Editing an antibody Fv against a Nonomuraea cupredoxin domain

The target is a cupredoxin domain-containing protein from an unclassified Nonomuraea, possibly one domain of it: MINVTVNEFSFVIAKRDLAAGTYTFMIDNVGSAPHAMALEGPAVGTQQSDVVDGGKQTEWTVTLQAGTYEVWCPVGNHRAQGMETTLTVK

The starting binder is an antibody Fv of 228 residues: VH: EVQLVESGGGLVQPGGSLRLSCAASGFTLSSYNIHWVRQAPGKGLEWVARIVVGEDVTNYADSVKGRFTISADTSKNTAYLQMNSLRAEDTAVYYCARYKSSYSSDGLGYWGQGTLVTVSS VL: DIQMTQSPSSLSASVGDRVTITCRASQDIYWALAWYQQKPGKAPKLLIYSADILQSGVPSRFSGSGSGTDFTLTISSLQPEDFATYYCQQYLRESYTFGQGTKVEIK

This is the structural model for those sequences.
Amino acid sequence: MINVTVNEFSFVIAKRDLAAGTYTFMIDNVGSAPHAMALEGPAVGTQQSDVVDGGKQTEWTVTLQAGTYEVWCPVGNHRAQGMETTLTVK
Amino acid sequence: EVQLVESGGGLVQPGGSLRLSCAASGFTLSSYNIHWVRQAPGKGLEWVARIVVGEDVTNYADSVKGRFTISADTSKNTAYLQMNSLRAEDTAVYYCARYKSSYSSDGLGYWGQGTLVTVSS
Amino acid sequence: DIQMTQSPSSLSASVGDRVTITCRASQDIYWALAWYQQKPGKAPKLLIYSADILQSGVPSRFSGSGSGTDFTLTISSLQPEDFATYYCQQYLRESYTFGQGTKVEIK
Repeated sequence: MINVTVNEFSFVIAKRDLAAGTYTFMIDNVGSAPHAMALEGPAVGTQQSDVVDGGKQTEWTVTLQAGTYEVWCPVGNHRAQGMETTLTVK
Repeated sequence: EVQLVESGGGLVQPGGSLRLSCAASGFTLSSYNIHWVRQAPGKGLEWVARIVVGEDVTNYADSVKGRFTISADTSKNTAYLQMNSLRAEDTAVYYCARYKSSYSSDGLGYWGQGTLVTVSS
Repeated sequence: DIQMTQSPSSLSASVGDRVTITCRASQDIYWALAWYQQKPGKAPKLLIYSADILQSGVPSRFSGSGSGTDFTLTISSLQPEDFATYYCQQYLRESYTFGQGTKVEIK
């Protein structure tokens, strides 16, 4: 279980380095605009969470293999506004 | 070079109004959040407001809600803080600030030099 | 709102001393914490972001540590230019709260 706080236009992922495994992301939107969490790695195509309205929460379970993942918000132009980060899985 | 320059401070009576400006250069406001942070004489830093330019999202500290309005004019690359119903406790140096990069996880890396607002009879 | 409490409110130290300042959040803020230095008459300067990442141009004698609710700023060997007031700030969410500040003075 990993807490992810989203806001305009950032991710705060509670743990920044992970071991390979299955994780439930607890996504908390503390902003006002809708946001979602998308990720993509070398061995995995793009996956994404449900869209989370401002003030709402969702859970999203994914299985991660070792690699570096791109993480971004797929809503509107939020990625272009800088809503992206990386996640390292060992 | 990224710069933020505040202006519009001065002496005002309680109940009065002022509009502060935060002129930005070296970057385009439409891609950034702008924060206002104030500091009363001899006191600590207090967050006042932010604007998320482009999403029409604004947030305010409880101490200023209903009295202050943050806005931006992207054609002038300038943010504003409209301050109404001013009180003595609003006396402070007012800073505008921007995150280090376009995303908010980097702390406030760029600050103006501040503009003094004095609310006194 | 998330409260940020700094300790101590002030301290006196000599050049060369190791200085430790703490900051406590009233709720989990994970790593979304910044440290700032402010000298009289000047705007604050970002020192540390993401709890432990040194801002470019900041001397390596400054370091940050902690996560969750308890955070520490350390100056390993205090220099004359380090006499200033230091603030922590949570930037996880509104109200982007600052600590009350810690003044570091010459002993």

The site covers strand residues of the target, including N3, T5, N7, S10, V12 and E84, loop residues such as E8, F9, R16, V30 and S32, and a helical stretch containing H78 and Q81. At the start, the heavy chain sits over target E8 and F9 and reaches toward the helix, while the light chain lies along the surface around target V12. Residues are numbered sequentially along each chain, not by an antibody numbering scheme.

All structures and binding effects here are computed predictions, and none comes from an experiment. Each variant is built on the baseline, meaning the best design up to that point, and is compared with it.

Variant 1. The modeled complex suggests that light-chain D52->E greatly loosens binding. D52, in CDR-L2, only grazes target R16 in the baseline. Glutamate keeps the negative charge and adds a methylene, which looks harmless beside an arginine, yet the variant cannot be placed reliably on the target. So faint a contact does not explain so large a loss, and D52 stays.

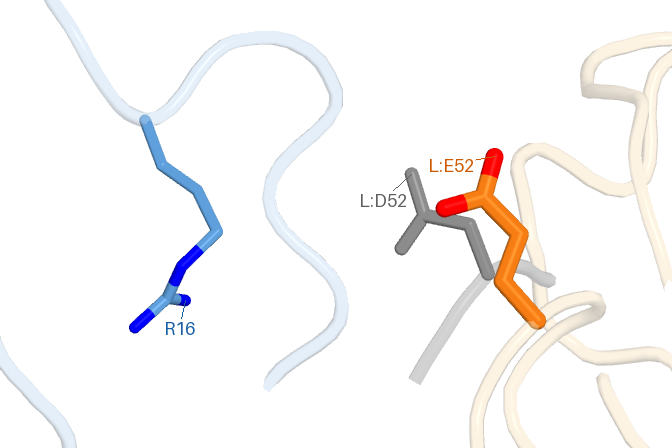
Light-chain D52->E near target R16, with the old side chain in gray, the new one in orange and the target in blue. Each close-up shows one of several predicted models, with close polar atoms joined by dashes; the text counts only contacts that most of the models share.

Variant 2. Against the baseline, light-chain Y96->T sharply lowers predicted affinity. Y96, in CDR-L3, hydrogen-bonds to target N7, and with threonine there is no dependable model of the complex. Both side chains carry a hydroxyl, but tyrosine holds it at the far end of a rigid ring. Threonine probably lacks the reach and bulk to stand in, so Y96 is kept.

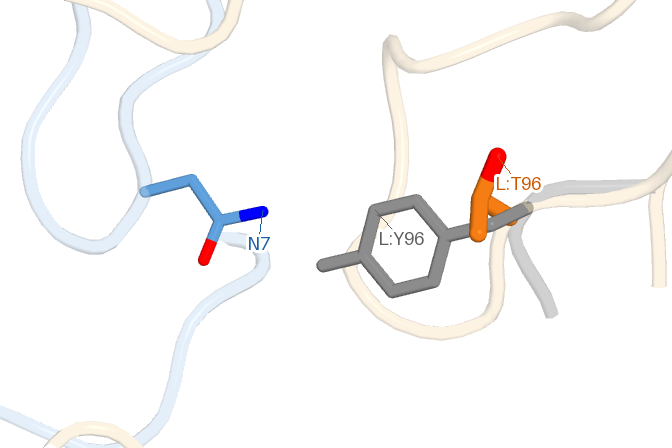
Light-chain Y96->T shown with target N7.

Variant 3. Predicted binding strength for the light-chain R93->V variant seems lower than for the baseline. This CDR-L3 position rests against target V30 with either residue, so that contact does not account for the drop. Valine looks like a natural partner for another valine, but it gives up arginine's length and charge, which may matter with the acidic target D28 nearby. R93 remains.

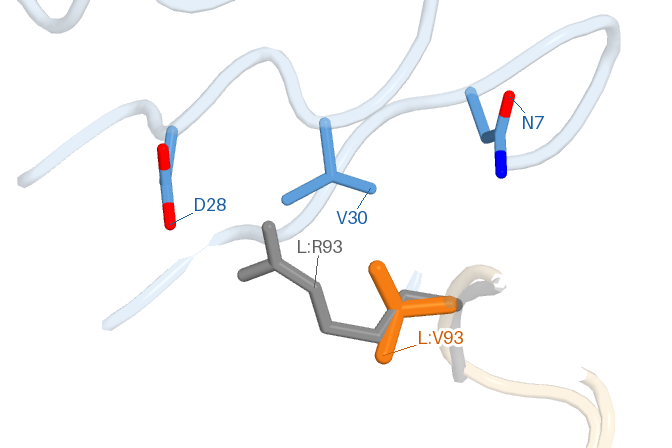
Light-chain R93->V among target N7, D28 and V30.

Variant 4. The heavy-chain S104->K variant is predicted to engage the target less strongly than the baseline does. S104, in CDR-H3, hydrogen-bonds to target S10. Lysine loses that bond and merely brushes target F9, G82 and E84, while heavy-chain Y103 picks up a contact with target Q81. The long side chain seems to find no firm partner, even with an acid close by, and the edit is dropped.

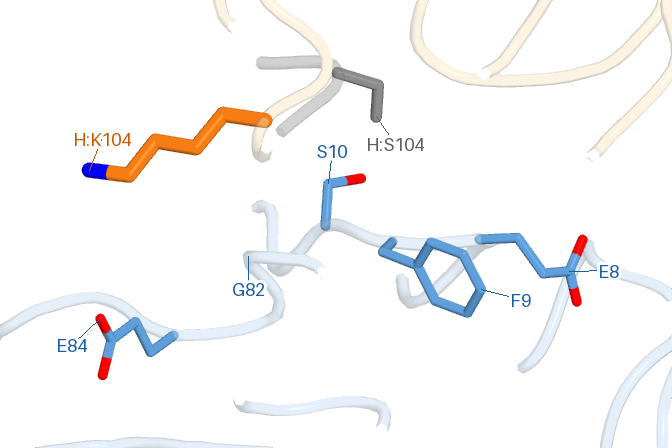
Heavy-chain S104->K with target E8, F9, S10, G82 and E84.

Variant 5. After heavy-chain S104->W, the binder is expected to bind far more loosely. The small serine that bonds to target S10 gives way to the largest side chain available, and the binding geometry becomes uncertain. Taken with the lysine result, this suggests that the position has little room for a large residue. The baseline is unchanged.

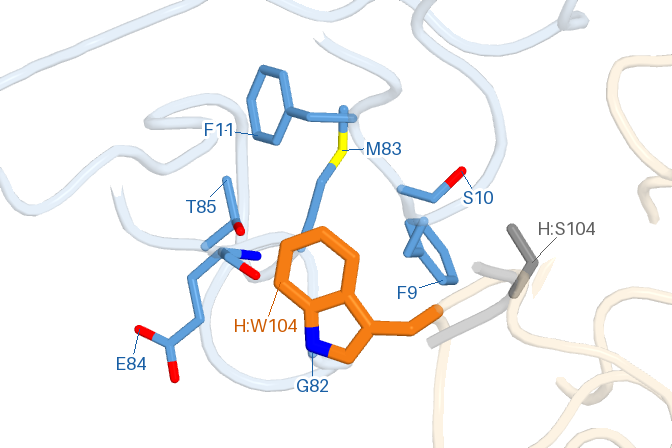
Heavy-chain S104->W, with the variant overlaid on the earlier design's pose, near target F9, S10, F11 and E84.

Variant 6. Introduced together, heavy-chain S31->A/E55->K and light-chain L92->Y are a major setback for predicted binding. In the baseline, heavy-chain S31 in CDR-H1 skims target Q81, and heavy-chain E55 in CDR-H2 lies against target F9 and hydrogen-bonds to H78. Light-chain L92 in CDR-L3 nestles against target T5 and V12. No trustworthy pose emerges for the variant. Reversing a charge or crowding the leucine's space could each do harm, but the effects cannot be separated, and all three edits are discarded.

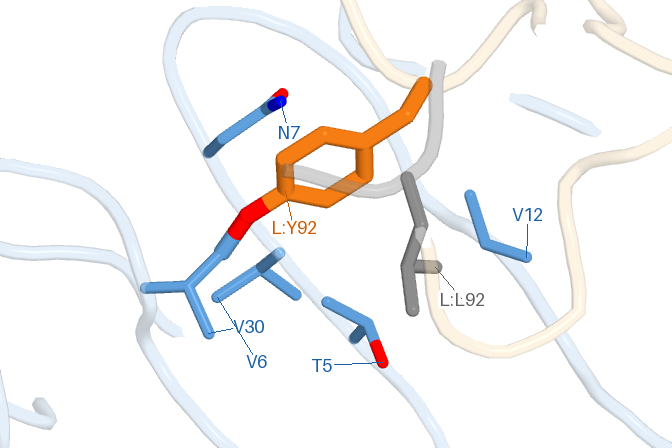
Light-chain L92->Y among target T5, V6, N7, V12 and V30.

Variant 7. Modeling suggests that heavy-chain V52->Y/N59->S/S104->G loosens binding considerably. In CDR-H2, V52 sits against target E8 and F9, and N59 lightly touches target S32. Tyrosine may be too bulky for the valine's place, while glycine removes the hydroxyl of S104 and makes CDR-H3 more flexible. The variant has no convincing placement from which to judge these possibilities, and none of its edits is kept.

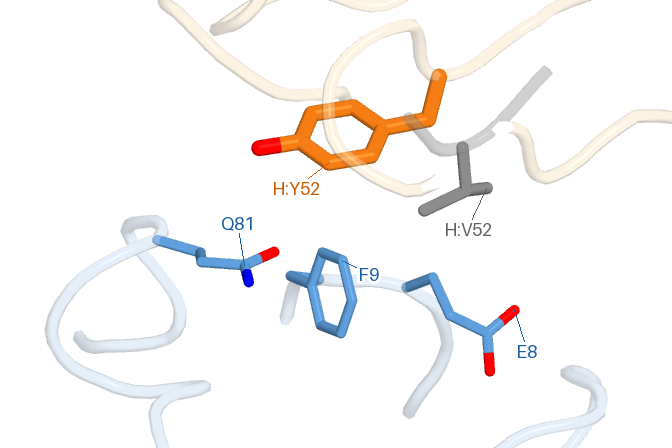
Heavy-chain V52->Y beside target E8, F9 and Q81.

Variant 8. Relative to the baseline, light-chain S50->P lowers computed affinity by a wide margin. S50, in CDR-L2, makes only glancing contact with target R16, yet with proline the complex cannot be modeled with confidence. Proline restricts the backbone and removes its amide hydrogen, so a disturbed loop is a plausible cause. Serine stays.

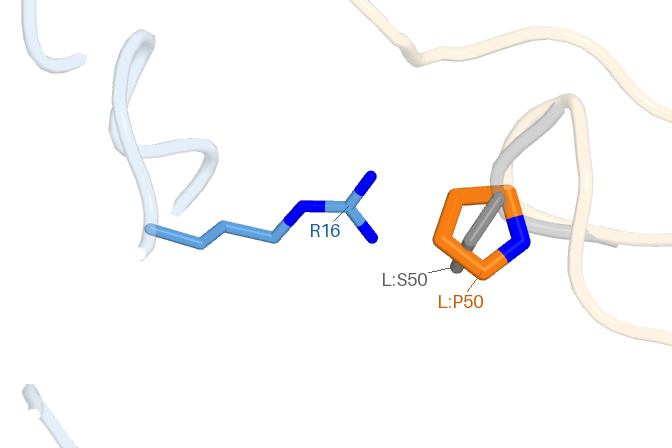
Light-chain S50->P, with the variant overlaid on the earlier design's pose, near target R16.

Variant 9. Predicted binding for the heavy-chain S31->T variant seems about level with the baseline. Serine and threonine both just brush target Q81 from CDR-H1. The added methyl group apparently meets neither an obstacle nor a useful partner at this edge of the interface. With no gain, the edit is not carried forward.

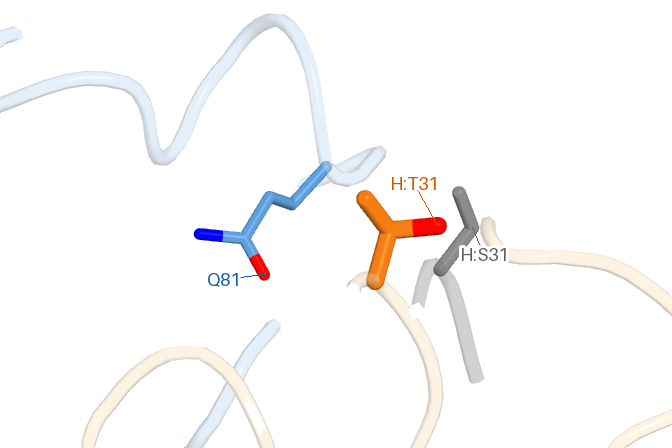
Heavy-chain S31->T next to target Q81.

Variant 10. The variant with heavy-chain Y103->F/S104->N and light-chain R93->I engages the target less strongly than the baseline in the model. Heavy-chain F103 lies against target G82 as the tyrosine does, and heavy-chain N104 trades the hydrogen bond to target S10 for one to the backbone of E8. Light-chain I93 still meets target V30. Losing that arginine echoes variant 3, but any of the three edits could contribute, and the set is left behind.

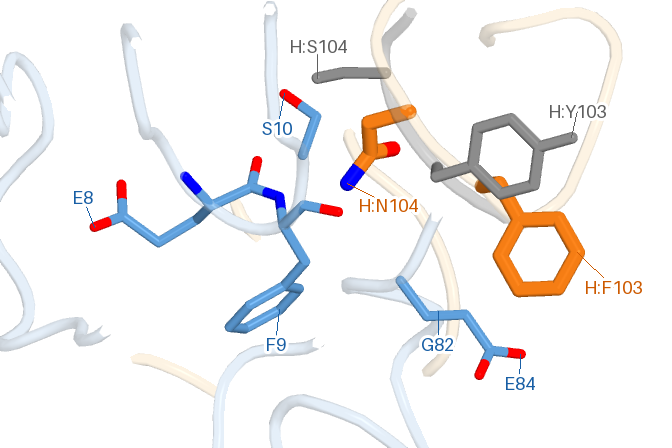
Heavy-chain Y103->F/S104->N with target E8, F9, S10, G82 and E84.

Variant 11. After heavy-chain S102->T and light-chain Y30->A/Y96->N, the binder is predicted to bind much more loosely. Heavy-chain S102, in CDR-H3, only skims target Q81 and G82, but the tyrosines do more. Light-chain Y30, in CDR-L1, covers target N3, V12 and A14 and hydrogen-bonds to N3, while light-chain Y96 bonds to target N7. The variant settles into no reliable pose. Removing both rings is a likely cause, although no edit is isolated here, and the baseline stands.

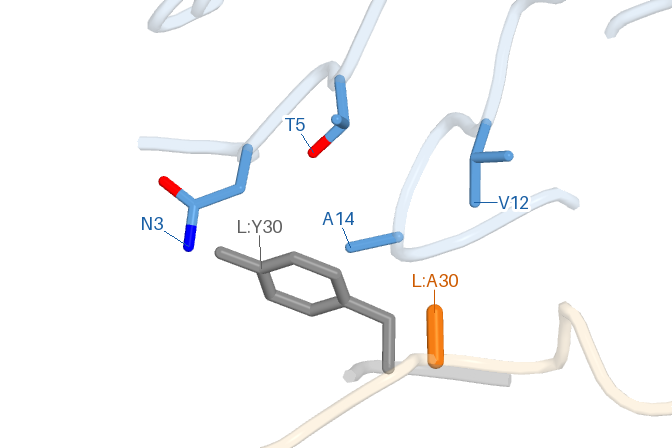
Light-chain Y30->A over target N3, T5, V12 and A14.

Variant 12. Introduced into this binder, heavy-chain E55->D is a setback for predicted binding. Aspartate keeps the contact with target F9 but loses the hydrogen bond to target H78. The charge is the same, so the likely problem is reach, with the carboxylate held one methylene closer to the CDR-H2 backbone. E55 is retained.

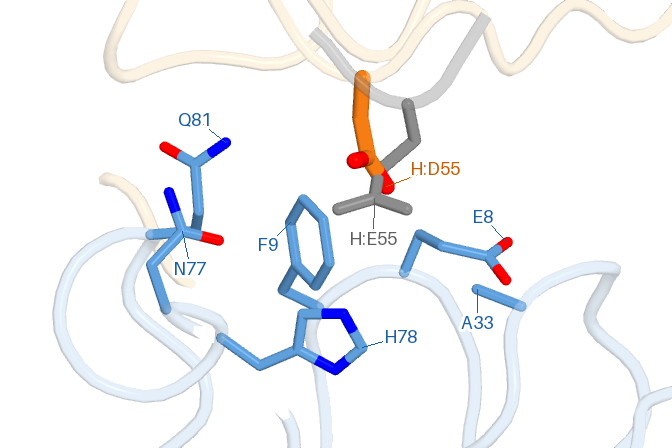
Heavy-chain E55->D with target E8, F9, H78 and Q81.

Variant 13. The modeled complex suggests that heavy-chain V57->I tightens binding. Valine at this CDR-H2 position touches target S32, and isoleucine keeps that contact while extending to target E8. It preserves valine's branching near the backbone and adds one carbon, probably filling a little spare space beside the target's loops. This variant becomes the baseline.

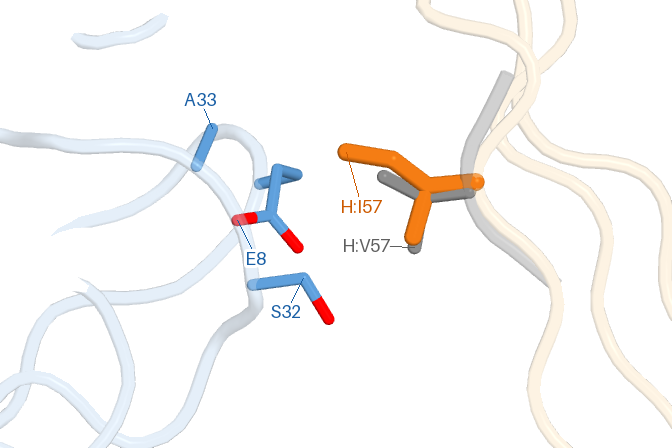
Heavy-chain V57->I against target E8, S32 and A33.

Variant 14. Compared with the new baseline, heavy-chain Y103->R leaves predicted affinity about where it is. Arginine preserves the CDR-H3 contact with target G82 and adds a salt bridge to target E84. The new pairing brings no clear benefit, perhaps because charged groups give up favorable interactions with water in order to meet. The baseline keeps Y103.

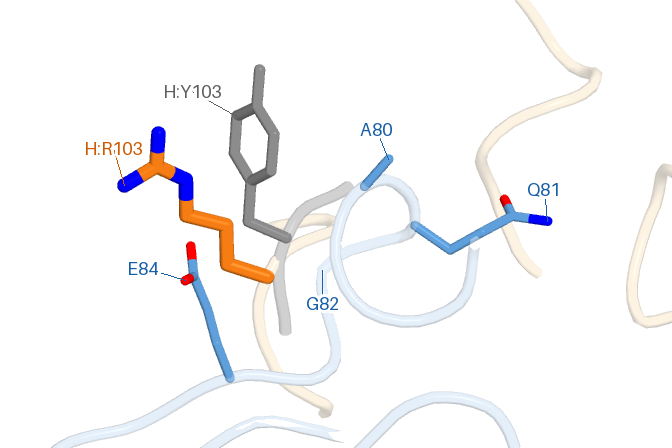
Heavy-chain Y103->R near target A80, Q81, G82 and E84.

Variant 15. Predicted binding strength for the heavy-chain G54->S/S102->T/Y103->R variant seems higher than for the baseline. In CDR-H2, S54 hydrogen-bonds to target Q81, which the glycine only grazes. T102 remains in light contact with target Q81 and G82. R103 shifts from target G82 to E84, lying against it, forming a salt bridge and hydrogen-bonding to its backbone. Since the arginine alone makes little difference, the gain appears to need one or both companion edits, though their shares are unknown. All three enter the baseline.

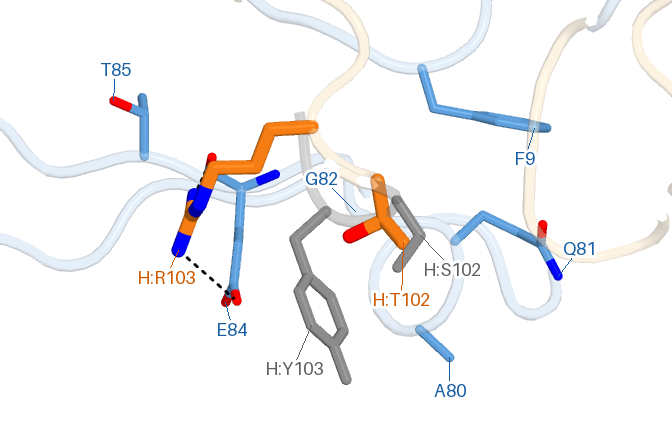
Heavy-chain S102->T/Y103->R with target F9, Q81, G82 and E84.

Variant 16. The heavy-chain S104->D variant is expected to engage the target more strongly than the baseline does. In this baseline, S104 hydrogen-bonds to the backbone of target F9, whereas aspartate makes no lasting contact with the target. Heavy-chain S101 comes to rest against target S10, and heavy-chain S54 loses its bond to target Q81. These contacts do not readily explain the gain. A short, charged side chain may favor a different CDR-H3 shape without the bulk of lysine or tryptophan, although those were tried on an earlier baseline. D104 is carried forward.

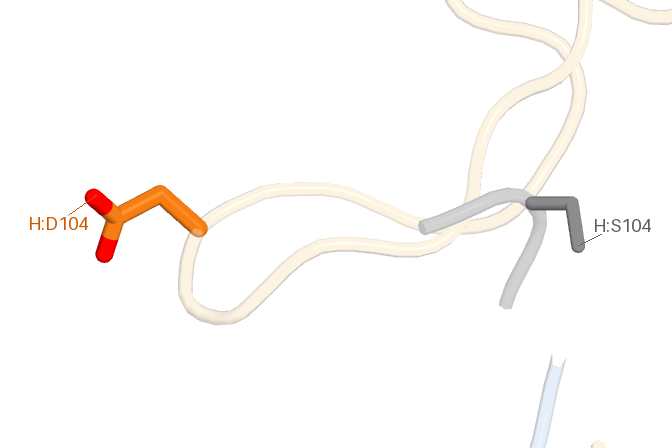
Heavy-chain S104->D, with the old binder overlaid on the new pose and no target residue near enough to draw.

Variant 17. After heavy-chain R50->Y, the model indicates that the binder likely binds more loosely. R50, in CDR-H2, forms a salt bridge with target E8 and hydrogen-bonds to both the E8 backbone and target N7. Tyrosine holds on to none of these. Elsewhere, heavy-chain S54 and light-chain Y30 regain hydrogen bonds to target Q81 and N3, respectively, while heavy-chain R103 comes close to the like-charged target R79. The recovered bonds seem unable to make up for the arginine's network, and R50 stays.

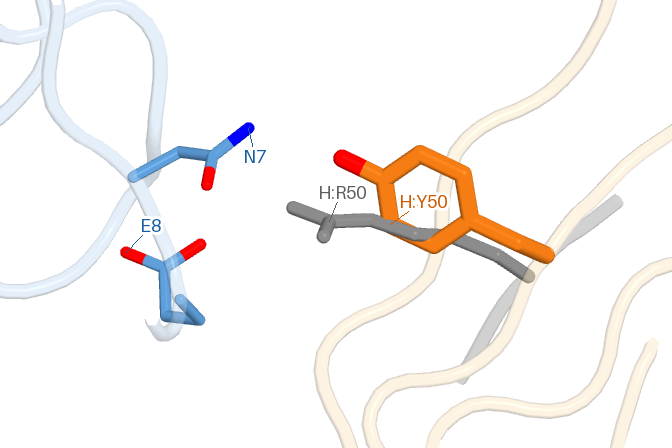
Heavy-chain R50->Y beside target N7 and E8.

Variant 18. Introduced into this binder, light-chain S50->G is a roughly neutral change for predicted binding. The backbone of S50 hydrogen-bonds to target R16 in this baseline, and glycine keeps no consistent contact. That bond and the serine side chain therefore seem to add little, which fits the idea that proline's cost comes from its constraint on the loop. The edit is not adopted.

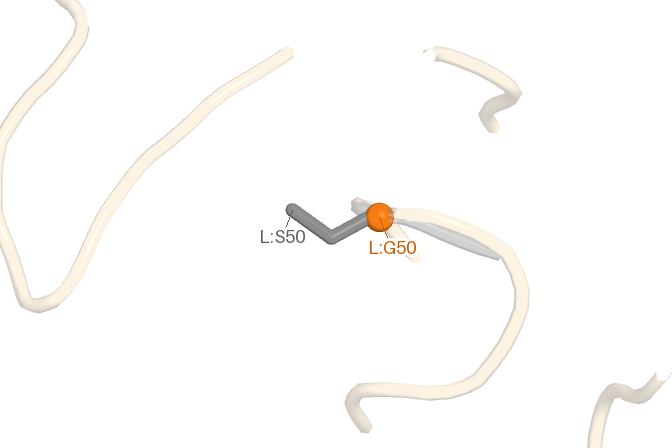
Light-chain S50->G, with no target residue near enough to draw.

The best design overall is variant 16, which carries heavy-chain G54->S/V57->I/S102->T/Y103->R/S104->D and the original light chain. Its interface is modeled with confidence, and it is predicted to bind far better than the starting design.

Its sequence is: VH: EVQLVESGGGLVQPGGSLRLSCAASGFTLSSYNIHWVRQAPGKGLEWVARIVVSEDITNYADSVKGRFTISADTSKNTAYLQMNSLRAEDTAVYYCARYKSTRDSDGLGYWGQGTLVTVSS VL: DIQMTQSPSSLSASVGDRVTITCRASQDIYWALAWYQQKPGKAPKLLIYSADILQSGVPSRFSGSGSGTDFTLTISSLQPEDFATYYCQQYLRESYTFGQGTKVEIK

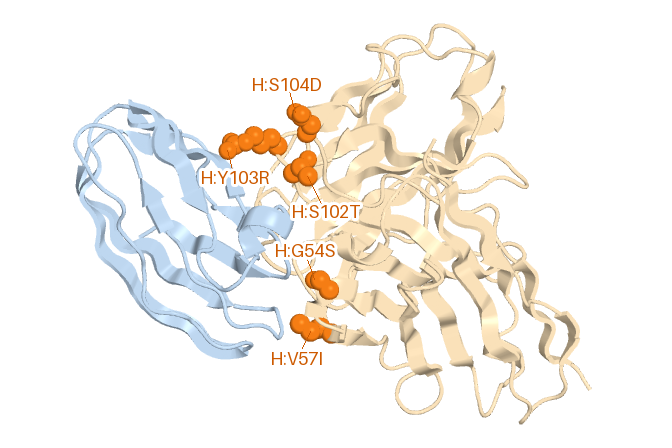
The whole final complex, with the target in pale blue, the binder in pale orange and the side chains that differ from the start as orange spheres.

For this target, the predictions favor a polar network around N7 and E8. Heavy-chain R50 supplies a positive charge and hydrogen-bond donors, heavy-chain N33 bonds to the E8 backbone, and light-chain Y96 reaches N7. Aliphatic side chains border this network, with heavy-chain V52 against target E8 and F9, and heavy-chain I57, preferred over valine, against target E8, S32 and A33. Heavy-chain position 55 does better with glutamate than aspartate, although the final model shows only its contact with target F9 and no bond to H78.

Around target V12, the modeled interface relies on the large aromatic and aliphatic side chains of light-chain Y30, W31 and L92, though none is tested alone. Charges are complemented at the margins: light-chain R93 pairs with target D28, light-chain D52 with target R16, and heavy-chain R103 with target E70 and E84. That last arginine is favored in the company of heavy-chain S54 and T102, and in that setting a short aspartate is preferred at heavy-chain 104.

The predictions argue against long or bulky residues at heavy-chain 104, proline at light-chain 50, a longer acid at light-chain 52, and giving up heavy-chain R50 or light-chain R93 and Y96. They favor modest additions at the edges of the interface, with the network around target N7 and E8 left intact.